The patch this nanobody covers is a stretch of strands and loops where exposed nonpolar side chains lie beside an acidic turn. It belongs to a DUF1573 domain-containing protein from Reichenbachiella. All structures and outcomes here come from computer prediction, and real binding may differ.

The target sequence is: MKNVILALGLIVALSAFHMTKENSFVWAKTLHNYGQIKQGVPVSTSFDFVNDGDVPLLILSAKASCGCTVADYTKGEIKPGEKGHVRTTYNAAKTGSFQKSITVQPSVGAPVQLMIKGEVIQ

The starting binder is: QVKLQESGGGLVQPGESLTLSCAVSVRYSRILRMGWYRQAPGKQREMVASINRRGKAIYLDSVKGRFTVSRDNTKNTVKLQMNSLKPEDTAIYYCNALVRERTDFEWYWGQGTQVTVSS

Backbone model:
């Protein structure tokens, strides 16, 4: 008599023991395409997010890749369930296609890259 | 377009339990967070319980251990189990949901359901 028991020892390695403290910024968008825009007329957009985690969060910095772009952001603690934003203004001074980044450093987790793009026409 | 419908409120005696339920009229994938707030006469509205997409809940300190929030994604509902009710829990209870819109997020609120715990 021969019993072949294929014991599928299912070891679910839950070795991702780091509580993914769920981090926490959930962004409505991370890319904004302005399309064609008029030279010399600044354009703005808001990158909105929510803290979908269980601890308060801060934005420590939001730095644009160029001086042609200004970023402003929600100050102070952002509690679980609260909304915040990073607003960007692009000066549209130089004609042609553009792609610019804003690097957002949260108090917890990796930096987040936000992007704007478009084309400045005369 | 987003509609929230509360049910389950009523009049109870101290120490009794109630279950509040709220149905939300949008796809569950658009709902980041659901919860319950309450407002007693003459007081500001306060968060009672909130639960995210992953089922992680936060609570008002005074209700911890007595109240439990849960969500049922198959029915797009959030429930609040309220045990060991006290007269201080008397309030209008509002369901809410944080919903992803095209370029942002918005909070939507129900009309509220009365919970009265007799003294």
């Amino acid at each position: 008599m021969k019993n072949v028991i294929l014991a599928l020892g299912l070891i679910v390695a839950l070795s991702a023991f780091h509580m993914t403290k769920e981090n926490s910024f959930v962004w409505a968008k991370t890319l904004h395409n302005y399309g064609q825009i008029k030279q010399g007329v600044p354009v703005s957009t808001s990158f909105d997010f929510v803290n979908d985690g269980d601890v308060p969060l801060l934005i420590l910095s939001a730095k644009a890749s160029c001086g042609c772009t200004v970023a402003d952001y929600t100050k102070g603690e952002i509690k679980p369930g609260e909304k915040g934003h990073v607003r960007t203004t692009y000066n549209a001074a130089k004609t042609g296609s553009f792609q610019k980044s804003i690097t957002v450093q949260p108090s917890v987790g990796a930096p987040v890259q936000l992007m704007i793009k478009g084309e400045v026409i005369q | 377009q987003v509609k929230l419908q509360e049910s389950g409120g009523g009049l109870v005696q101290p120490g009794e339990s109630l279950t509040l339920s709220c149905a939300v009229s949008v796809r569950y994938s658009r709902i980041l967070r659901m919860g319950w707030y309450r407002q007693a006469p003459g007081k500001q509205r306060e968060m009672v319980a909130s639960i995210n997409r992953r089922g992680k809940a936060i609570y008002l300190d005074s209700v911890k251990g007595r109240f439990t929030v849960s969500r049922d994604n198959t029915k797009n509902t959030v429930k609040l189990q309220m045990n060991s009710l006290k007269p201080e829990d008397t309030a209008i209870y509002y369901c809410n949901a944080l919903v992803r819109e095209r370029t942002d997020f918005e909070w939507y609120w129900g009309q509220g359901t009365q919970v009265t715990v007799s003294s």

Numbering runs sequentially along each chain, without an antibody scheme. Each round changes the baseline, the best design so far. Changes are always in the binder, and the residues they contact are the target's.

F105 in CDR3 rests on the target's V26, W27, A28, F49 and V50, and forms a backbone hydrogen bond with K83. Is F105W predicted to be the better binder?

No, it is predicted to be worse and is set aside. The model cannot place it reliably, perhaps because tryptophan's larger ring fits this nonpolar surface less well.

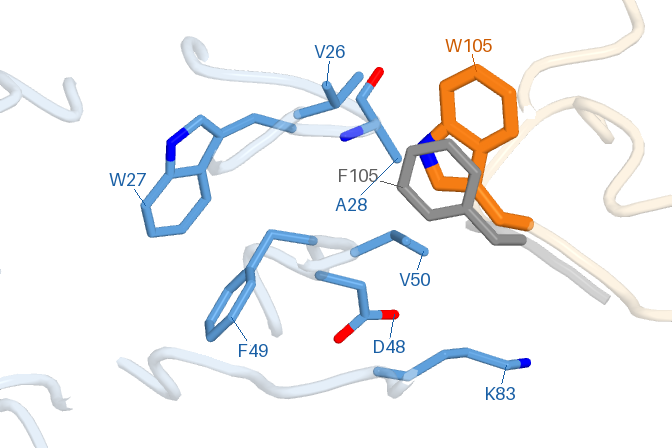
F105W beside target V26, F49 and V50, with the old side chain gray, the new one orange and target residues blue. The close-ups each come from a single predicted structure, whose polar contacts are dashed; the text goes by what most predictions agree on, which may be fewer bonds.

R33 in CDR1 forms a salt bridge with the target's D52, hydrogen-bonds to the G53 backbone and touches G81. Does R33K weaken or strengthen the predicted grip?

It weakens it, and R33 stays. No dependable pose emerges. Lysine keeps the charge but may not reproduce arginine's hydrogen bonding in this arrangement.

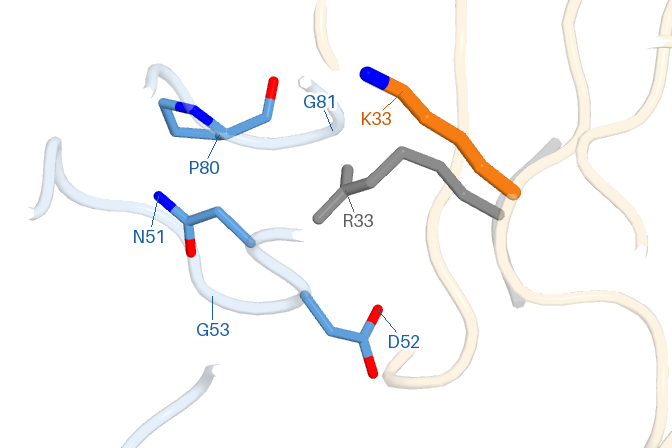
R33K near target D52, G53 and G81.

R53 in CDR2 also pairs with the target's D52, while T103 in CDR3 grazes A28 and D48. How does predicted binding shift with R53S and T103D?

It shifts upward, and both changes enter the baseline. S53 hydrogen-bonds to D52, the binder's L32 now touches D52 too, and D103 only brushes A28. Serine may relieve crowding around the aspartate, though neither change is tested alone.

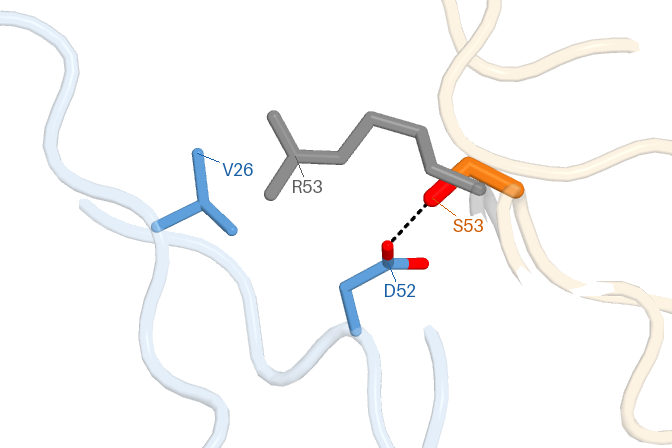
R53S with target V26 and D52.

In CDR2, N52 touches the target's D52 and hydrogen-bonds to its backbone, and I58 leans on D54. What would you anticipate from N52R with I58Y?

A large decline in predicted binding, with no reliable pose, so neither is kept. Two bigger side chains may overfill the space near the binder's R33.

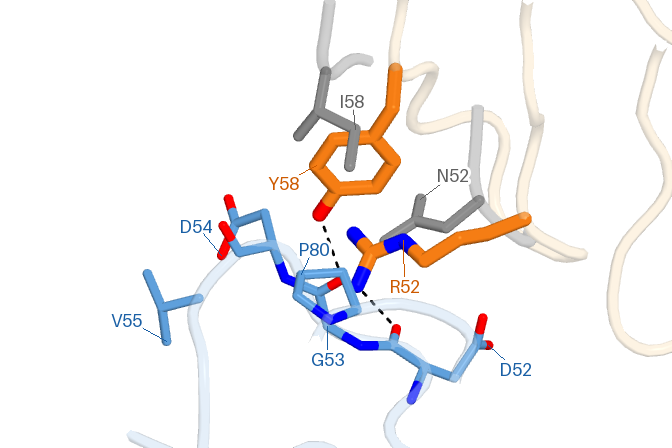
N52R and I58Y near target D52, D54 and P80.

Is I58Y alone, replacing that same contact with the target's D54, predicted to bind worse than the baseline?

Yes, and it is dropped. Y58 touches D54 and hydrogen-bonds to its backbone, but the binder's W107 loses G81, hinting at an unfavorable shift. The milder decline suggests that N52R added to the previous round's penalty.

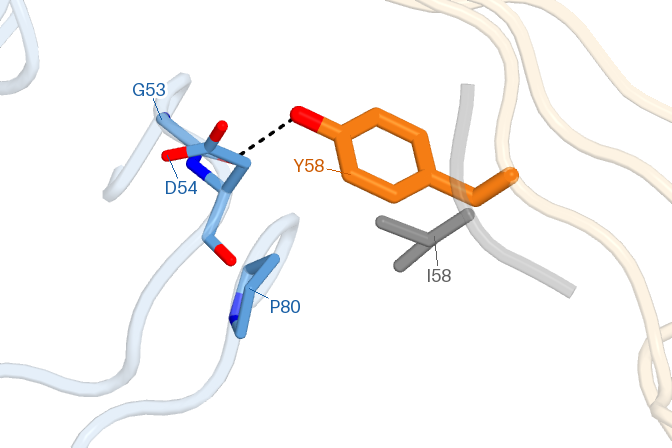
I58Y beside target G53, D54 and P80.

In CDR3, L98 touches the target's V50, D104 skims A28 and D48, and W107 lies against G81. Do L98I, D104Y and W107T make a better predicted binder?

Yes, and all three carry forward. I98 covers V50 and G81, Y104 meets D48, and T107 hydrogen-bonds to K83. The binder's D103 reaches K29, although R33 loses its bond to G53 and S53 its bond to D52. A closer fit and one less acid near D48 may both help, but the credit cannot be divided.

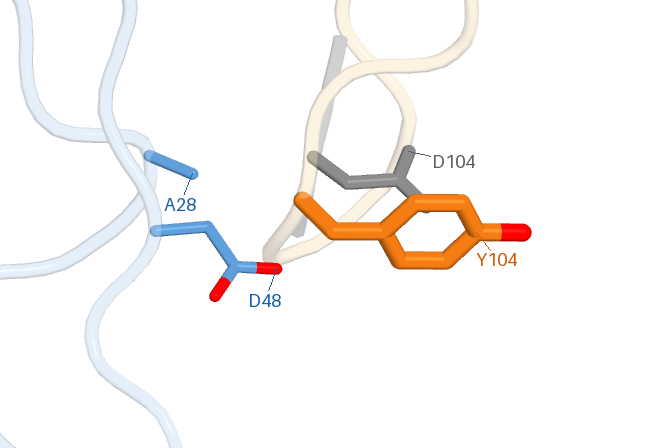
D104Y beside target A28 and D48.

L32 in CDR1 sits against the target's V26, V50 and D52, and I98 against V50 and G81. Do L32K and I98L weaken or strengthen the modelled grip?

They weaken it greatly, leaving no trustworthy pose, and are discarded. Leucine served at 98 earlier, so suspicion falls on putting lysine's charge against two valines.

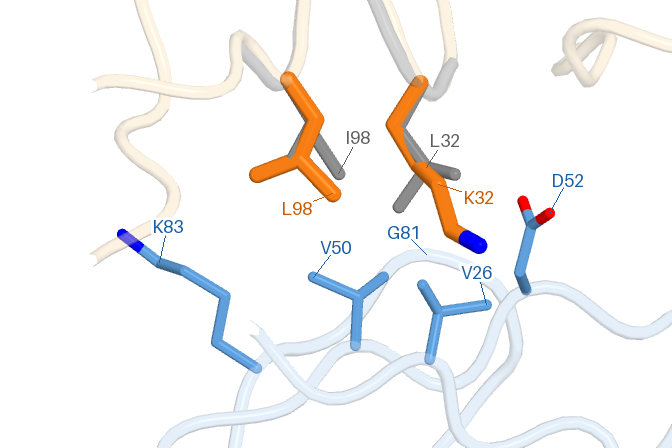
L32K and I98L overlaid on the baseline's pose, near target V26, V50 and G81.

R33 and N52 both hydrogen-bond to the target's D52 backbone, with R33 also pairing with its charge and touching G81. E101 in CDR3 has no consistent partner. How does predicted binding shift with R33F, N52T and E101R?

Sharply downward, so the baseline holds. The model finds no convincing placement. A rigid ring at 33 may suit this polar turn poorly, but any of the three could contribute.

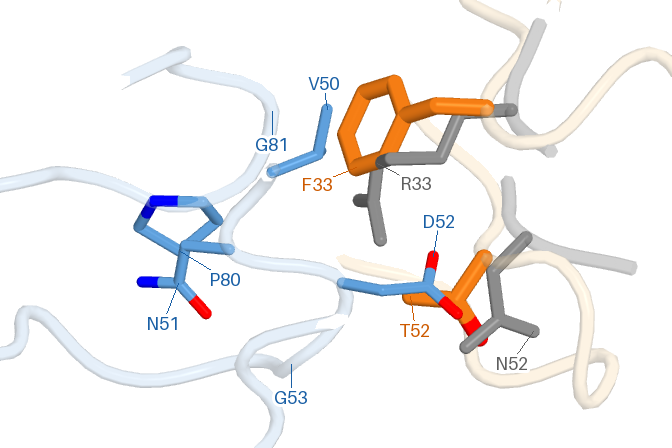
R33F and N52T near target D52, G53 and G81.

With L32 on the target's V26, V50 and D52, and N52 bonded to the D52 backbone, what would you expect from L32F and N52Q?

Essentially no change in predicted binding, and neither is adopted. F32 keeps the same partners, Q52 reaches G53 as well, and S53 bonds to D52 again. Meanwhile R33 loses some contact with D52 and I58 leaves P80, so gains and losses may cancel.

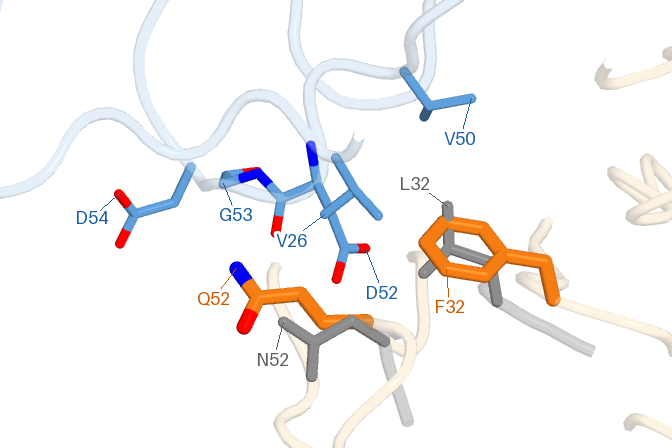
L32F and N52Q with target V26, V50, D52 and G53.

In CDR3, R102 just brushes the target's A28 and D103 touches K29. Is the variant with R102L and D103W predicted to bind worse?

Yes, so the baseline stands. Both new residues keep those partners. The binder's R54 gains a salt bridge with D52, but R33 loosens there and Y104 leaves D48. Tryptophan probably complements the positive K29 less well than aspartate does.

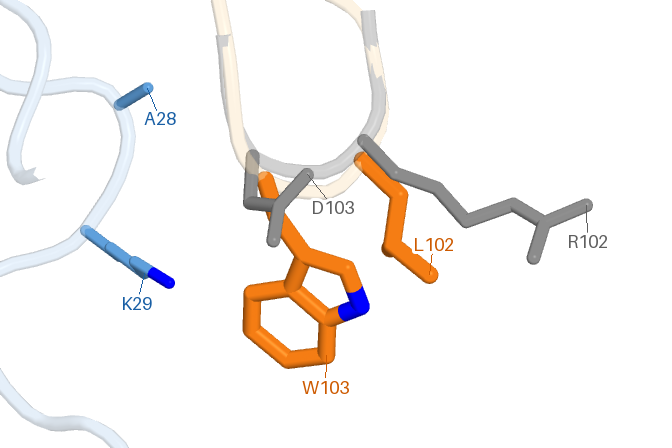
R102L and D103W beside target A28 and K29.

R33 holds the target's D52 and touches G81, while I58 rests on D54 and P80. Is R33S with I58Y predicted to be the better binder?

Yes, and the pair joins the baseline. S33 hydrogen-bonds to the G81 backbone, and Y58 lies on K79 and P80. The binder's framework M47 meets K79 and E82, and its S50 bonds to the P80 backbone, while L32 leaves D52 and Y104 leaves D48. Since I58Y alone hurt earlier, shrinking residue 33 may be what lets this face settle against the target, though CDR3 has also changed since then.

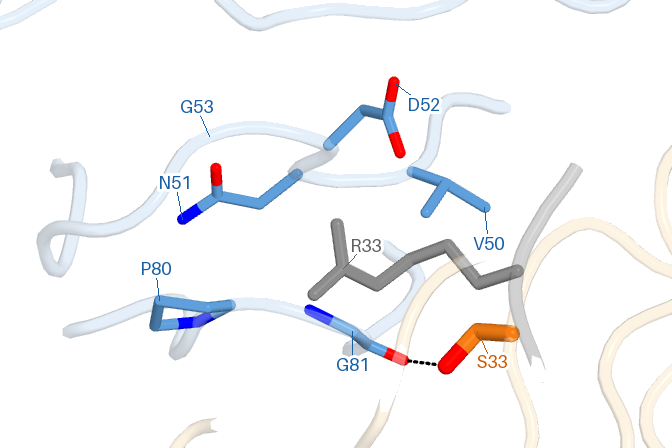
R33S near target D52, P80 and G81.

The binder's R54 in CDR2 binds the target's D52 through both charge and backbone, and Y58 covers K79 and P80. Do R54E and Y58I weaken or strengthen the predicted grip?

They weaken it greatly and are not kept. E54 finds no lasting partner, and I58 sits on D54 and P80. S33 loses its bond to G81, and M47 leaves K79 and E82. Placing an acid near an acidic turn and removing the ring probably both cost something.

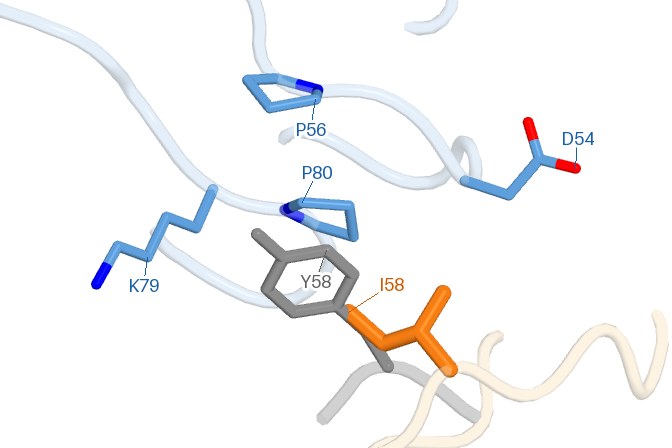
Y58I with target D54, P56, K79 and P80.

The binder's N52 now hydrogen-bonds to both the side chain and backbone of the target's D52. How does predicted binding shift with N52R alone?

It shifts upward, and R52 is retained. It forms a salt bridge with D52 and bonds to the D52 and G53 backbones, while the binder's K56 pairs with D54. R54 and R100 give up backbone bonds to D52 and W27, respectively. Arginine plausibly fits now because the long R33 is gone, and it takes over much of that residue's role.

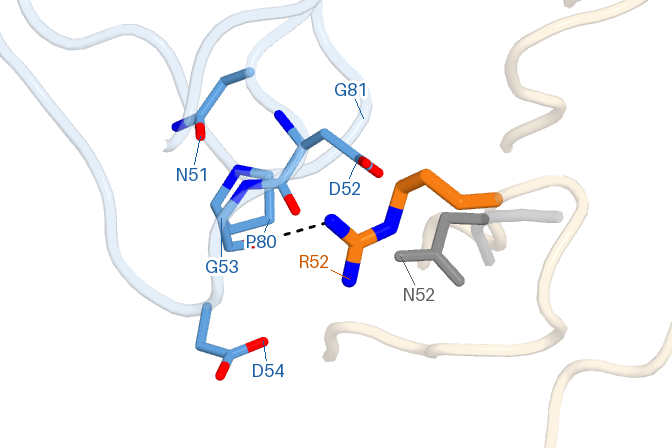
N52R beside target D52, G53 and D54.

R52 grips the target's D52 and G53, and I98 nestles against V50, E82 and K83. What would you anticipate from R52N with I98F?

A steep decline in predicted binding, with no credible pose, so both are dropped. R52N merely restores an earlier, well-placed design, which suggests that phenylalanine is too bulky at 98.

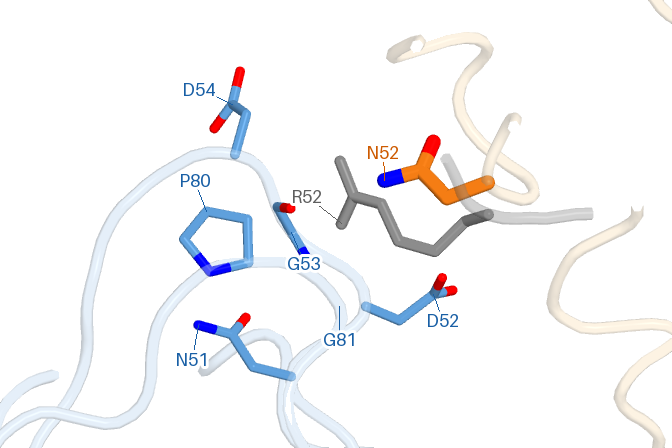
R52N near target D52, G53 and D54.

In CDR2, S50 bonds to the target's P80 backbone, K56 pairs with D54, and Y58 spans P56, K79 and P80. Are S50W, K56N and Y58E together predicted to bind worse?

Yes, far worse, and none is kept. W50 touches G81 without the old hydrogen bond, N56 hardly reaches D54, and E58 keeps P80 but brings negative charge close to D54. Although R52 picks up D54, the binder's Y37 loses E82 and M47 loses K79. Repulsion and lost packing are likely causes.

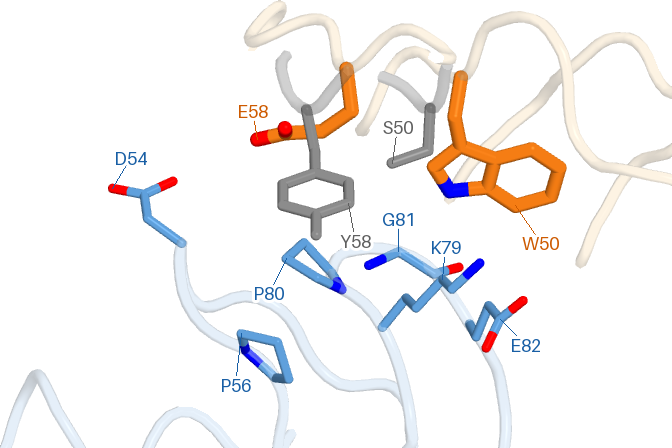
S50W and Y58E near target D54, K79, P80 and G81.

Y104 only grazes the target's A28 and D48. F105 covers V26, W27, A28, D48, F49, V50 and K83, with backbone bonds to D48 and K83. Do Y104V and F105W make a better predicted binder?

No, it is predicted to be worse, and the baseline remains. V104 touches D48, and R100 settles on A28. W105 keeps the backbone bonds and adds one to V26, but no longer packs against V26, W27 or K83. As in the first round, phenylalanine seems the better shape, though Y104V may contribute.

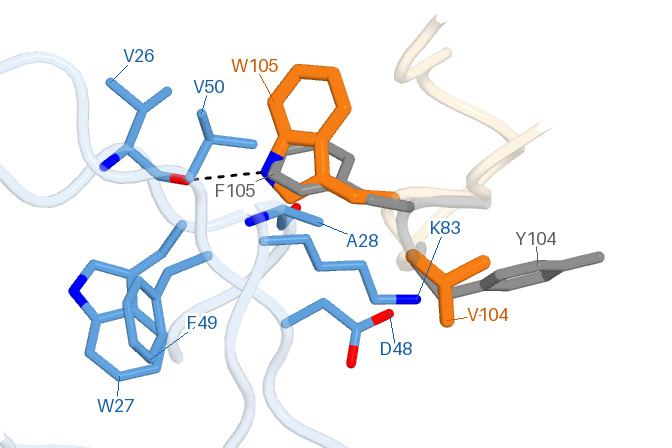
Y104V and F105W with target V26, W27, D48, F49 and K83.

The best design overall comes from the round that made N52R alone. It carries R33S, N52R, R53S, I58Y, L98I, T103D, D104Y and W107T, has a confidently modelled interface, and is predicted to bind far better than the start.

Its sequence is: QVKLQESGGGLVQPGESLTLSCAVSVRYSRILSMGWYRQAPGKQREMVASIRSRGKAYYLDSVKGRFTVSRDNTKNTVKLQMNSLKPEDTAIYYCNAIVRERDYFETYWGQGTQVTVSS

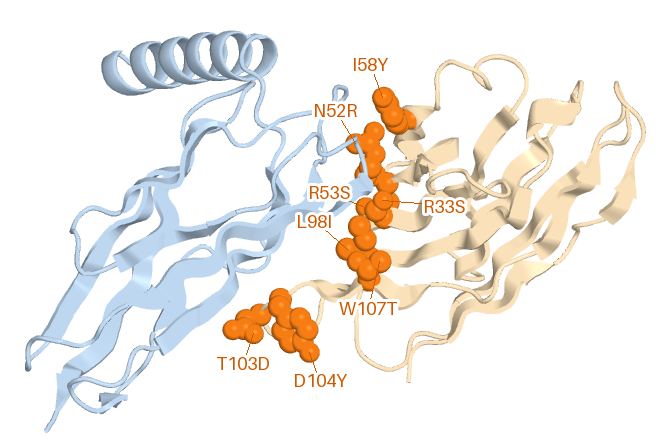
The whole final complex, with the target pale blue, the binder pale orange and side chains that differ from the start as orange spheres.

The predictions favor nonpolar cover for the target's surface around V26 and V50: phenylalanine at binder position 105, leucine or possibly phenylalanine at 32, and isoleucine at 98. The target's acidic D52 and D54 suit arginine at 52 and lysine at 56, while its K29 suits aspartate at 103. Along the target's K79 to E82, the favored arrangement has small serines at 33 and 50 bonding to the backbone, tyrosine at 58 over P80, and support from framework Y37 and M47.

They disfavor tryptophan at 105 and, less certainly because other changes came along, charge at 32, rings at 33, 50, 98 or 103, and acids at 54 or 58. Above all, these preferences depend on neighbors: R52 and Y58 are predicted to help only in designs where residue 33 is small.